Scientist: The target is a phosphoesterase from Pseudomonadota, with this sequence: MKTALISDTHNLLRPEALAALQGCDQIVHAGDIGNPDILAQLAKIAPVHAVRGNNDLNSPWAENLPDLLTFILNGWPALLVHDIADVPADLDPGIKLIITGHSHKPRIEWRGDRLYVNPGSAGPRRFKLPVTLAILEIQPDHIEPRLISLLDPPA

The starting minibinder is: MIYSIRVGGKRFYAEKLSDKLSAEDEFAVQAMISTGVLPFIDGKISEETLKKIFGSKYPEYKELLEKHFRIRREQ

Predicted starting complex, target first:
């Protein structure tokens, strides 16, 4: 199963991102979406989980979006929250995948048997940070995460 | 299995009642629950909103949701 992780689009869904999302079975958006048309476009490709980011909080269109989700990705219990600082201190030890955004800094890190992924920002480039999303190839016994650069590195 | 969803100061749970869903259908129904249903679980479900989100798949996913999940609000 192929799951795309995208975050921090900030009102911009790039053609490069849409191209990288083709053929995925599932999409997860980790917040700071910008507008509802972005979710509608993603939903044409695959089913979407989404949470609000800090820049979505006062937007009427997002008032009913979750702040935090737990869900299952191909048998893997996952938690989705925009800011890693908001991961509950009493996190269920059964949660094996933690997906966050906010920092615009892509990250793939195993901490024991728990995988932490920040896909980075797929939106407007922030200073010299990369513009990225992540792809998870999910199997019953392992997850193969990778980052996808959407733009060439800045000069 | 219980999914936890937080929307502002409100917390909801979606309990999976069976293991007979494919992983693909389970994710799709979970997405329907999280993006459209839970804010309206107190009898205020907006079918038009759900149809806009899920399009032609809406009837299928609604049926799967009703058959395989129970949703409740935390007290």
């Amino acid at each position: 199963m192929k799951t795309a992780l995208i975050s921090d689009t900030h009102n911009l869904l790039r053609p490069e991102a849409l191209a990288a999302l083709q053929g995925c079975d599932q999409i997860v958006h980790a917040g700071d979406i910008g507008n509802p048309d972005i979710l509608a476009q993603l939903a044409k490709i695959a089913p979407v989980h989404a949470v609000r980011g800090n820049n979505d909080l006062n937007s009427p269109w997002a008032e009913n979006l979750p702040d935090l989700l737990t869900f299952i990705l191909n048998g893997w219990p996952a938690l989705l929250v925009h800011d890693i600082a908001d991961v509950p201190a009493d996190l269920d030890p059964g949660i094996k995948l933690i997906i966050t955004g906010h920092s615009h800094k892509p990250r793939i890190e195993w901490r024991g048997d728990r995988l932490y992924v920040n896909p980075g920002s797929a939106g407007p480039r922030r200073f010299k940070l990369p513009v990225t999303l992540a792809i998870l190839e999910i199997q019953p016994d392992h997850i193969e995460p990778r980052l996808i650069s959407l733009l060439d590195p800045p000069a | 299995m219980i999914y936890s969803i937080r929307v502002g100061g409100k917390r909801f749970y979606a309990e999976k009642l069976s293991d007979k869903l494919s992983a693909e259908d389970e994710f799709a129904v979970q997405a329907m629950i999280s993006t459209g249903v839970l804010p309206f679980i107190d009898g205020k479900i907006s079918e038009e909103t759900l149809k806009k989100i899920f399009g032609s798949k809406y009837p299928e996913y609604k049926e799967l949701l009703e058959k395989h999940f129970r949703i409740r609000r935390e007290q």

All structures and effects on binding here are computed, not measured.

What does the first step, A31->R in the binder, do?

Colleague: Predicted affinity falls. A31, on the binder's first helix, rests against target V48 and H49, and the arginine variant has no reliable placement. A long, charged side chain probably fits poorly there. The starting design remains our template, the best so far.

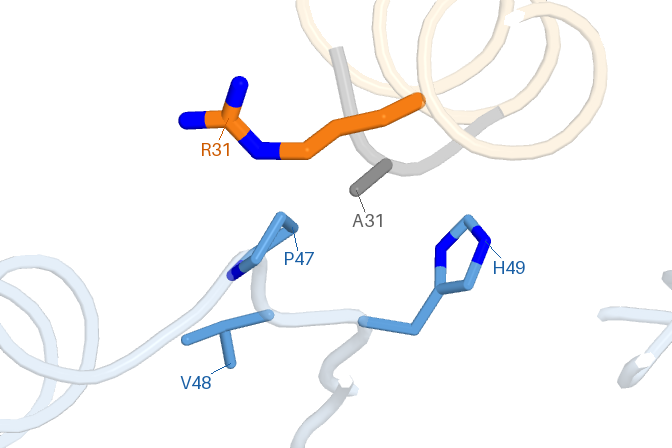
A31->R, with the old side chain gray, the new one orange and target P47, V48 and H49 blue. Each close-up shows one of several predicted models, with close polar atoms joined by dashes; the text counts only contacts that most of the models share.

Scientist: What about G8->K/K20->N/L65->M?

Colleague: Predicted affinity rises, and this becomes the template. Binder loop position 8 trades a backbone hydrogen bond to target D67 for packing and a salt bridge with target E63. Binder positions 20 and 65 make no lasting target contact before or after, so the charge pair is a plausible cause, though it isn't isolated.

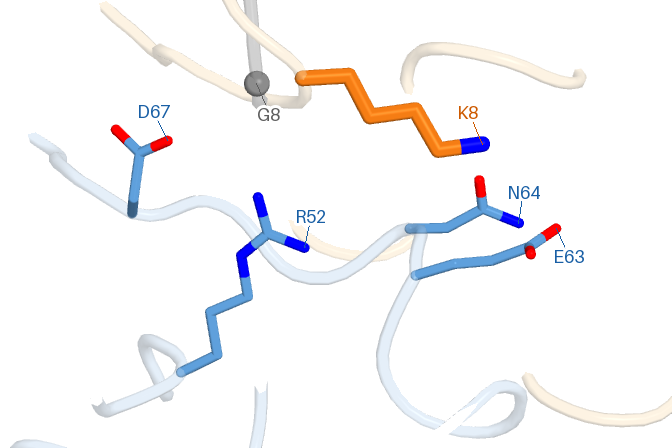
G8->K beside target R52, E63, N64 and D67.

Scientist: And V7->I/A23->F/A31->K?

Colleague: Predicted affinity falls sharply. In the template, V7 lies against target N64, L65 and P66, A23 grazes target Q26 and N74, and A31 meets target H49. The variant's binding mode is uncertain. Another long side chain at 31 is suspect, but any of the three could contribute.

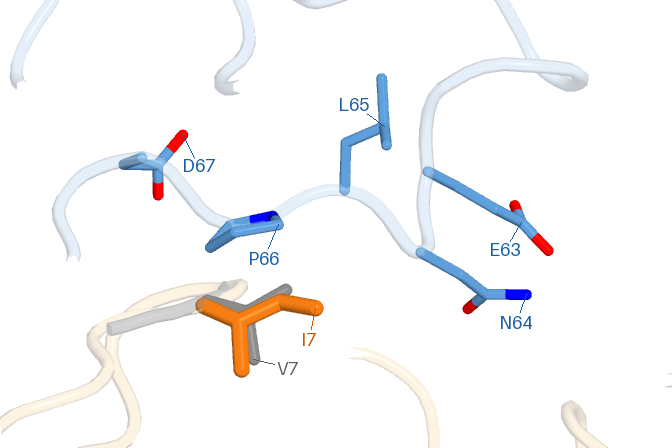
V7->I near target N64, L65 and P66.

Scientist: How does I5->V/K8->N/A31->M fare?

Colleague: There is a large fall in predicted affinity, and no dependable pose. The step shortens binder I5, which touches target P66 and L69, removes the charge that pairs with target E63, and enlarges binder A31. Their effects can't be separated.

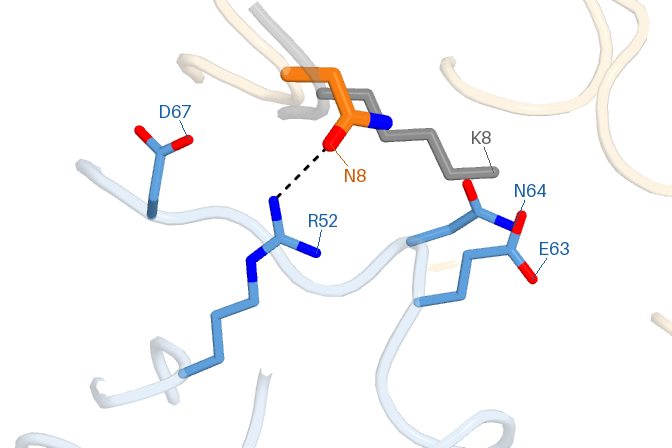
K8->N with target R52, E63, N64 and D67.

Scientist: What happens with S34->M alone?

Colleague: Predicted affinity falls steeply. S34, on the binder's first helix, sits against target L69. With methionine the complex can't be modelled confidently, suggesting little room for a longer side chain.

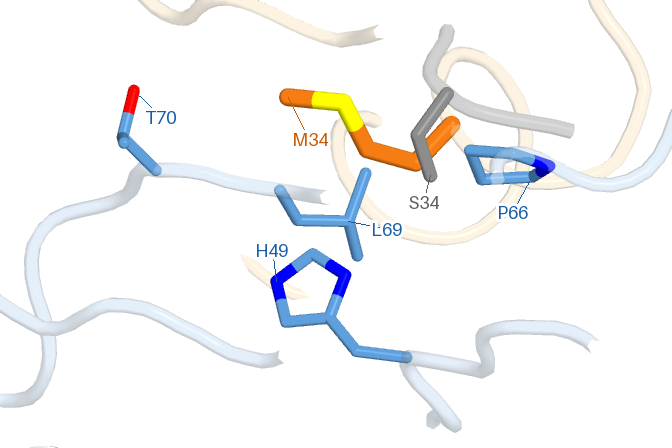
S34->M among target H49, P66, L69 and T70.

Scientist: And S34->N?

Colleague: Predicted affinity falls, though less severely. Asparagine keeps the contact with target L69 and hydrogen-bonds to target H49, as serine does in the starting design. The contacts don't explain the loss, but the extra bulk may.

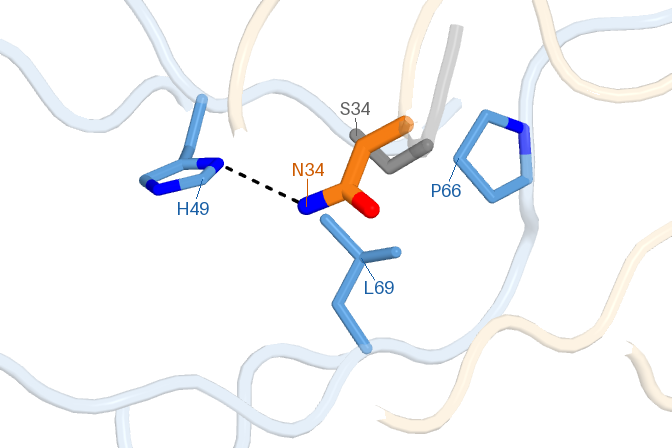
S34->N beside target H49, P66 and L69.

Scientist: What comes of M1->S/A31->Y/I53->V?

Colleague: Predicted affinity falls a long way. Binder M1, A31 and I53 touch target I72, H49 and L39 respectively, and the variant has no trustworthy placement. Tyrosine may crowd the helix against the target, while the two smaller residues may give up hydrophobic contact.

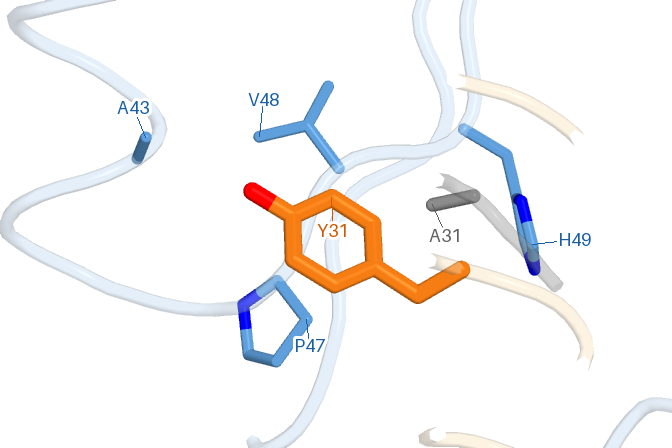
A31->Y near target A43, P47, V48 and H49.

Scientist: What does S34->L give?

Colleague: A large fall in predicted affinity. Leucine might seem a good partner for target L69, which the serine touches, yet no convincing complex emerges. Methionine, asparagine and leucine all trail serine, so size seems to matter here, with the nonpolar replacements faring worst.

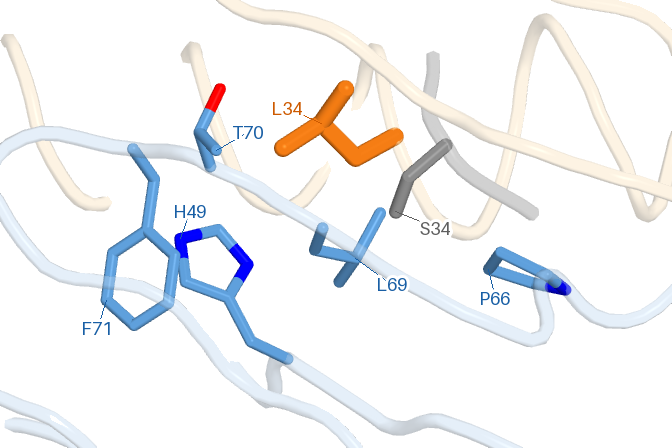
S34->L with target H49, L69 and F71.

Scientist: How about K8->G/A31->P/I53->L?

Colleague: Predicted affinity falls. Glycine gives up the salt bridge to target E63 and regains the backbone bond to D67. Leucine loses isoleucine's contact with target L39 and only brushes A43. Proline reaches target P47 and V48 as well as H49, but may strain the binder's helix. No single substitution can be blamed.

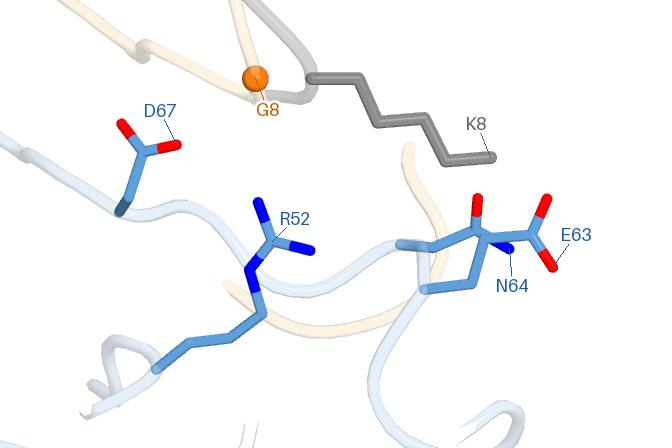
K8->G beside target R52, E63, N64 and D67.

Scientist: What is the effect of I5->L?

Colleague: Predicted affinity falls here too. On the binder's first strand, isoleucine touches target P66 and L69, whereas leucine keeps only P66. Binder F27 also loses target F71, although binder A31 gains target P47 and V48. Isoleucine branches close to the backbone, which generally suits strands and may fit this spot better.

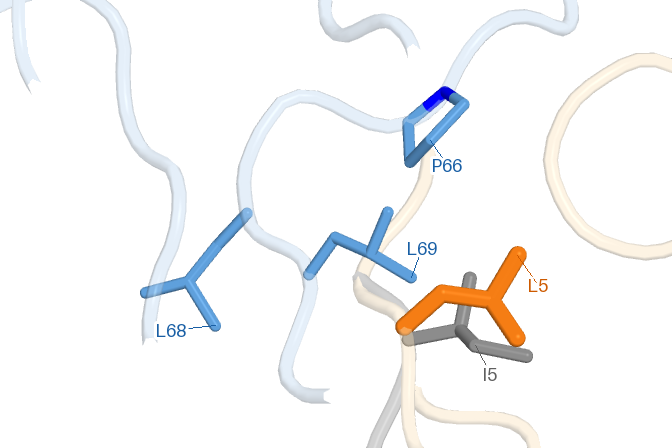
I5->L near target P66, L68 and L69.

Scientist: And I5->V/F27->Q/T35->Q?

Colleague: Predicted affinity falls heavily, and the pose is unresolved. Binder F27 normally spreads over target Q26, V28, P47, V48, H49, F71 and L73, a largely nonpolar patch. Losing that ring probably hurts, but the step also alters binder I5, next to target P66 and L69, and binder T35, next to target L65.

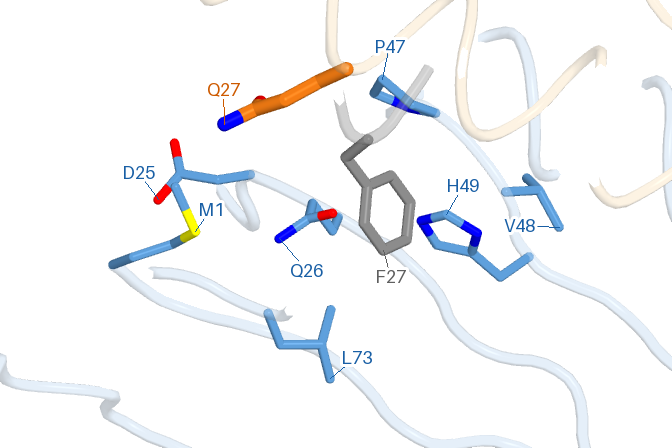
F27->Q among target Q26, P47, V48, H49 and L73.

Scientist: What about L38->V?

Colleague: Predicted affinity rises sharply, making this the template. Both residues touch target N64 from the binder's first helix. Elsewhere, binder K8 loses its salt bridge with target E63, gains a backbone hydrogen bond to target D67 and approaches the like-charged target R52. Those shifts don't readily explain so large a gain; perhaps the shorter side chain lets the helix settle better.

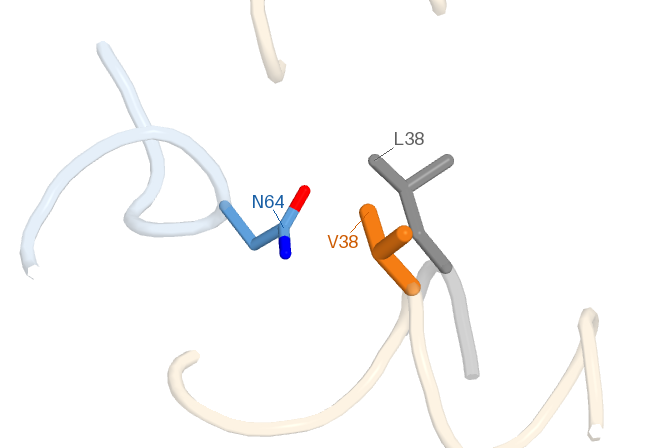
L38->V beside target N64.

Scientist: Where does Y3->F/S4->T/F27->T lead?

Colleague: To a steep fall in predicted affinity. Binder position 3 keeps target F71 but loses I72. Threonine at 4 preserves the hydrogen bonds to target T70 and adds packing there. Threonine at 27 retains only target Q26 and P47 of the ring's broad patch, a likely cost, though not one this step isolates.

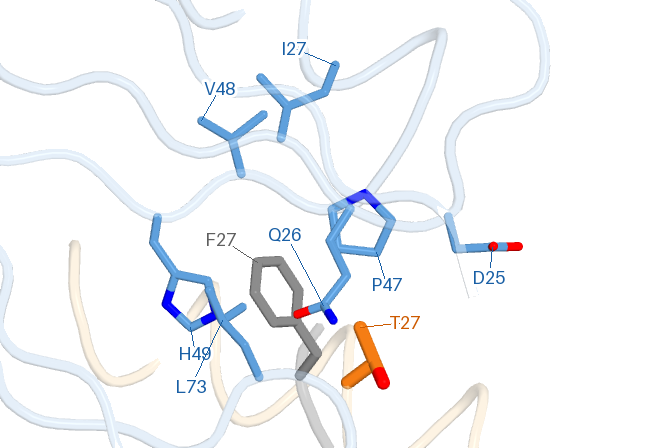
F27->T with target Q26, P47, V48, H49 and L73.

Scientist: And F27->Q by itself?

Colleague: Predicted affinity falls. Glutamine hydrogen-bonds to target Q26 and the backbone of D25, but loses target V28, V48, H49, F71 and L73. New polar bonds apparently don't repay the loss of an aromatic ring covering that surface.

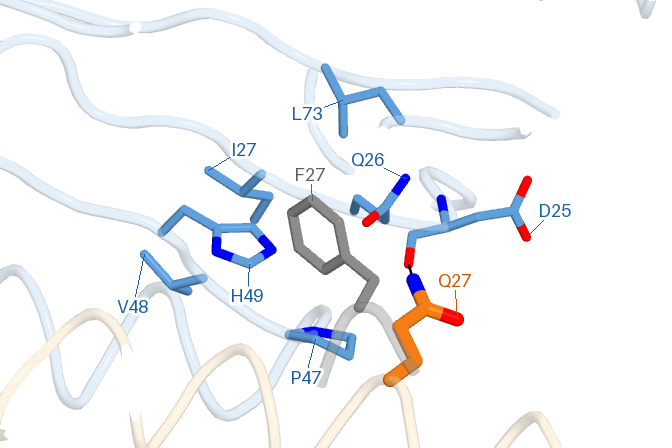
F27->Q near target D25, Q26, P47 and H49.

Scientist: What does I45->D do?

Colleague: Predicted affinity rises, and the substitution joins the template. This binder loop isoleucine only skims target N64, and aspartate has no persistent target contact, while binder P39 now meets target N64. The benefit may be indirect, with a polar residue better suiting the loop.

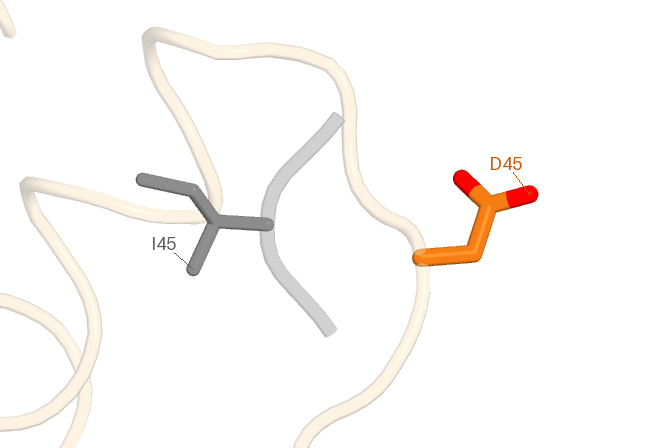
I45->D, with the old binder laid onto the new pose and no target residue close enough to draw.

Scientist: How does S4->L turn out?

Colleague: Predicted affinity falls greatly. Binder S4 pairs backbone to backbone with target T70, and the leucine variant can't be placed with confidence. Leucine has the same backbone groups, so its bulk may be what disturbs the strand pairing.

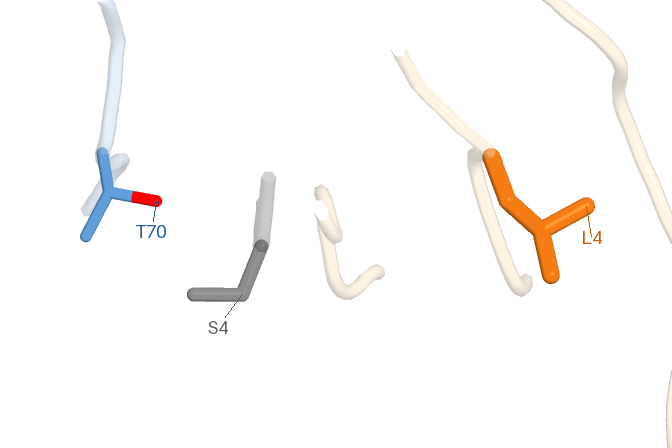
S4->L beside target T70, with the variant laid onto the earlier design's pose.

Scientist: And K52->E?

Colleague: Predicted affinity holds about level, so the template keeps lysine. K52, on the binder's second helix, touches target P36 and forms a salt bridge with D37, while glutamate merely grazes target P36 and A40. That bridge seems to add little, perhaps because water competes for both charges.

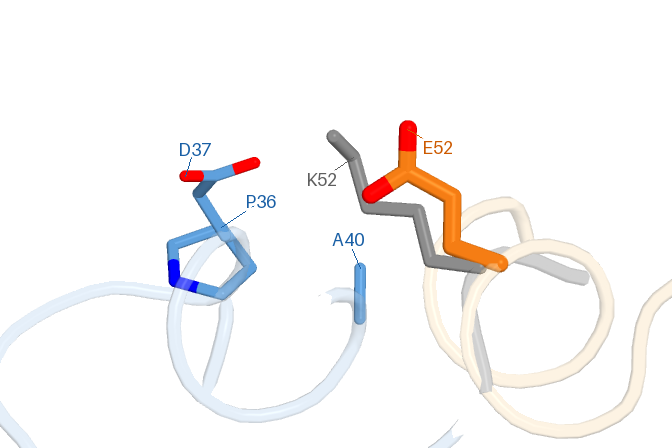
K52->E near target P36, D37 and A40.

Scientist: Which design is best overall?

Colleague: The one carrying G8->K/K20->N/L38->V/I45->D/L65->M, with a confidently modelled interface and predicted affinity far above the start. Its sequence is: MIYSIRVKGKRFYAEKLSDNLSAEDEFAVQAMISTGVVPFIDGKDSEETLKKIFGSKYPEYKELMEKHFRIRREQ

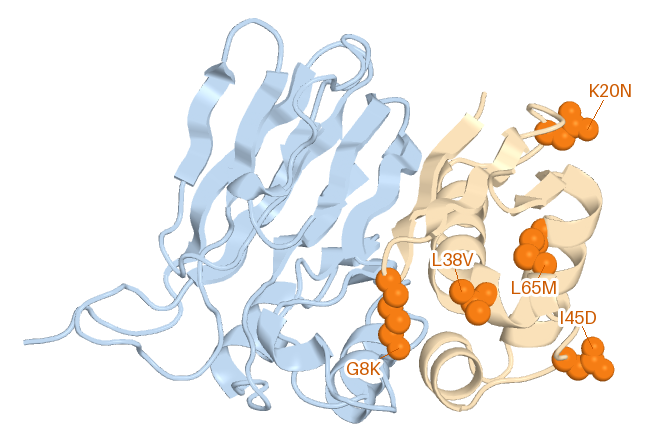
The final complex, with the target pale blue, the binder pale orange and side chains that differ from the start as orange spheres.

Scientist: So what does this target want from a binder?

Colleague: The predictions favor a binder strand whose backbone pairs with target T70 through S4, and with target D67 and L68 through R6. Along it, aromatic Y3 covers target F71 and I72, and branched, nonpolar I5 and V7 meet target P66. On the binder's first helix, they favor aromatic F27 over the patch around target P47, H49 and F71, small A31 and S34 beside target H49, and compact V38 against target N64. In the binder's loops, aspartate is preferred to isoleucine at 45, while the support for lysine at 8 comes only from combined substitutions.

They argue against bulk at binder positions 31 and 34, leucine at 4 or 5, and polar replacements for F27. In these models, fit appears to matter more than an extra hydrogen bond or salt bridge.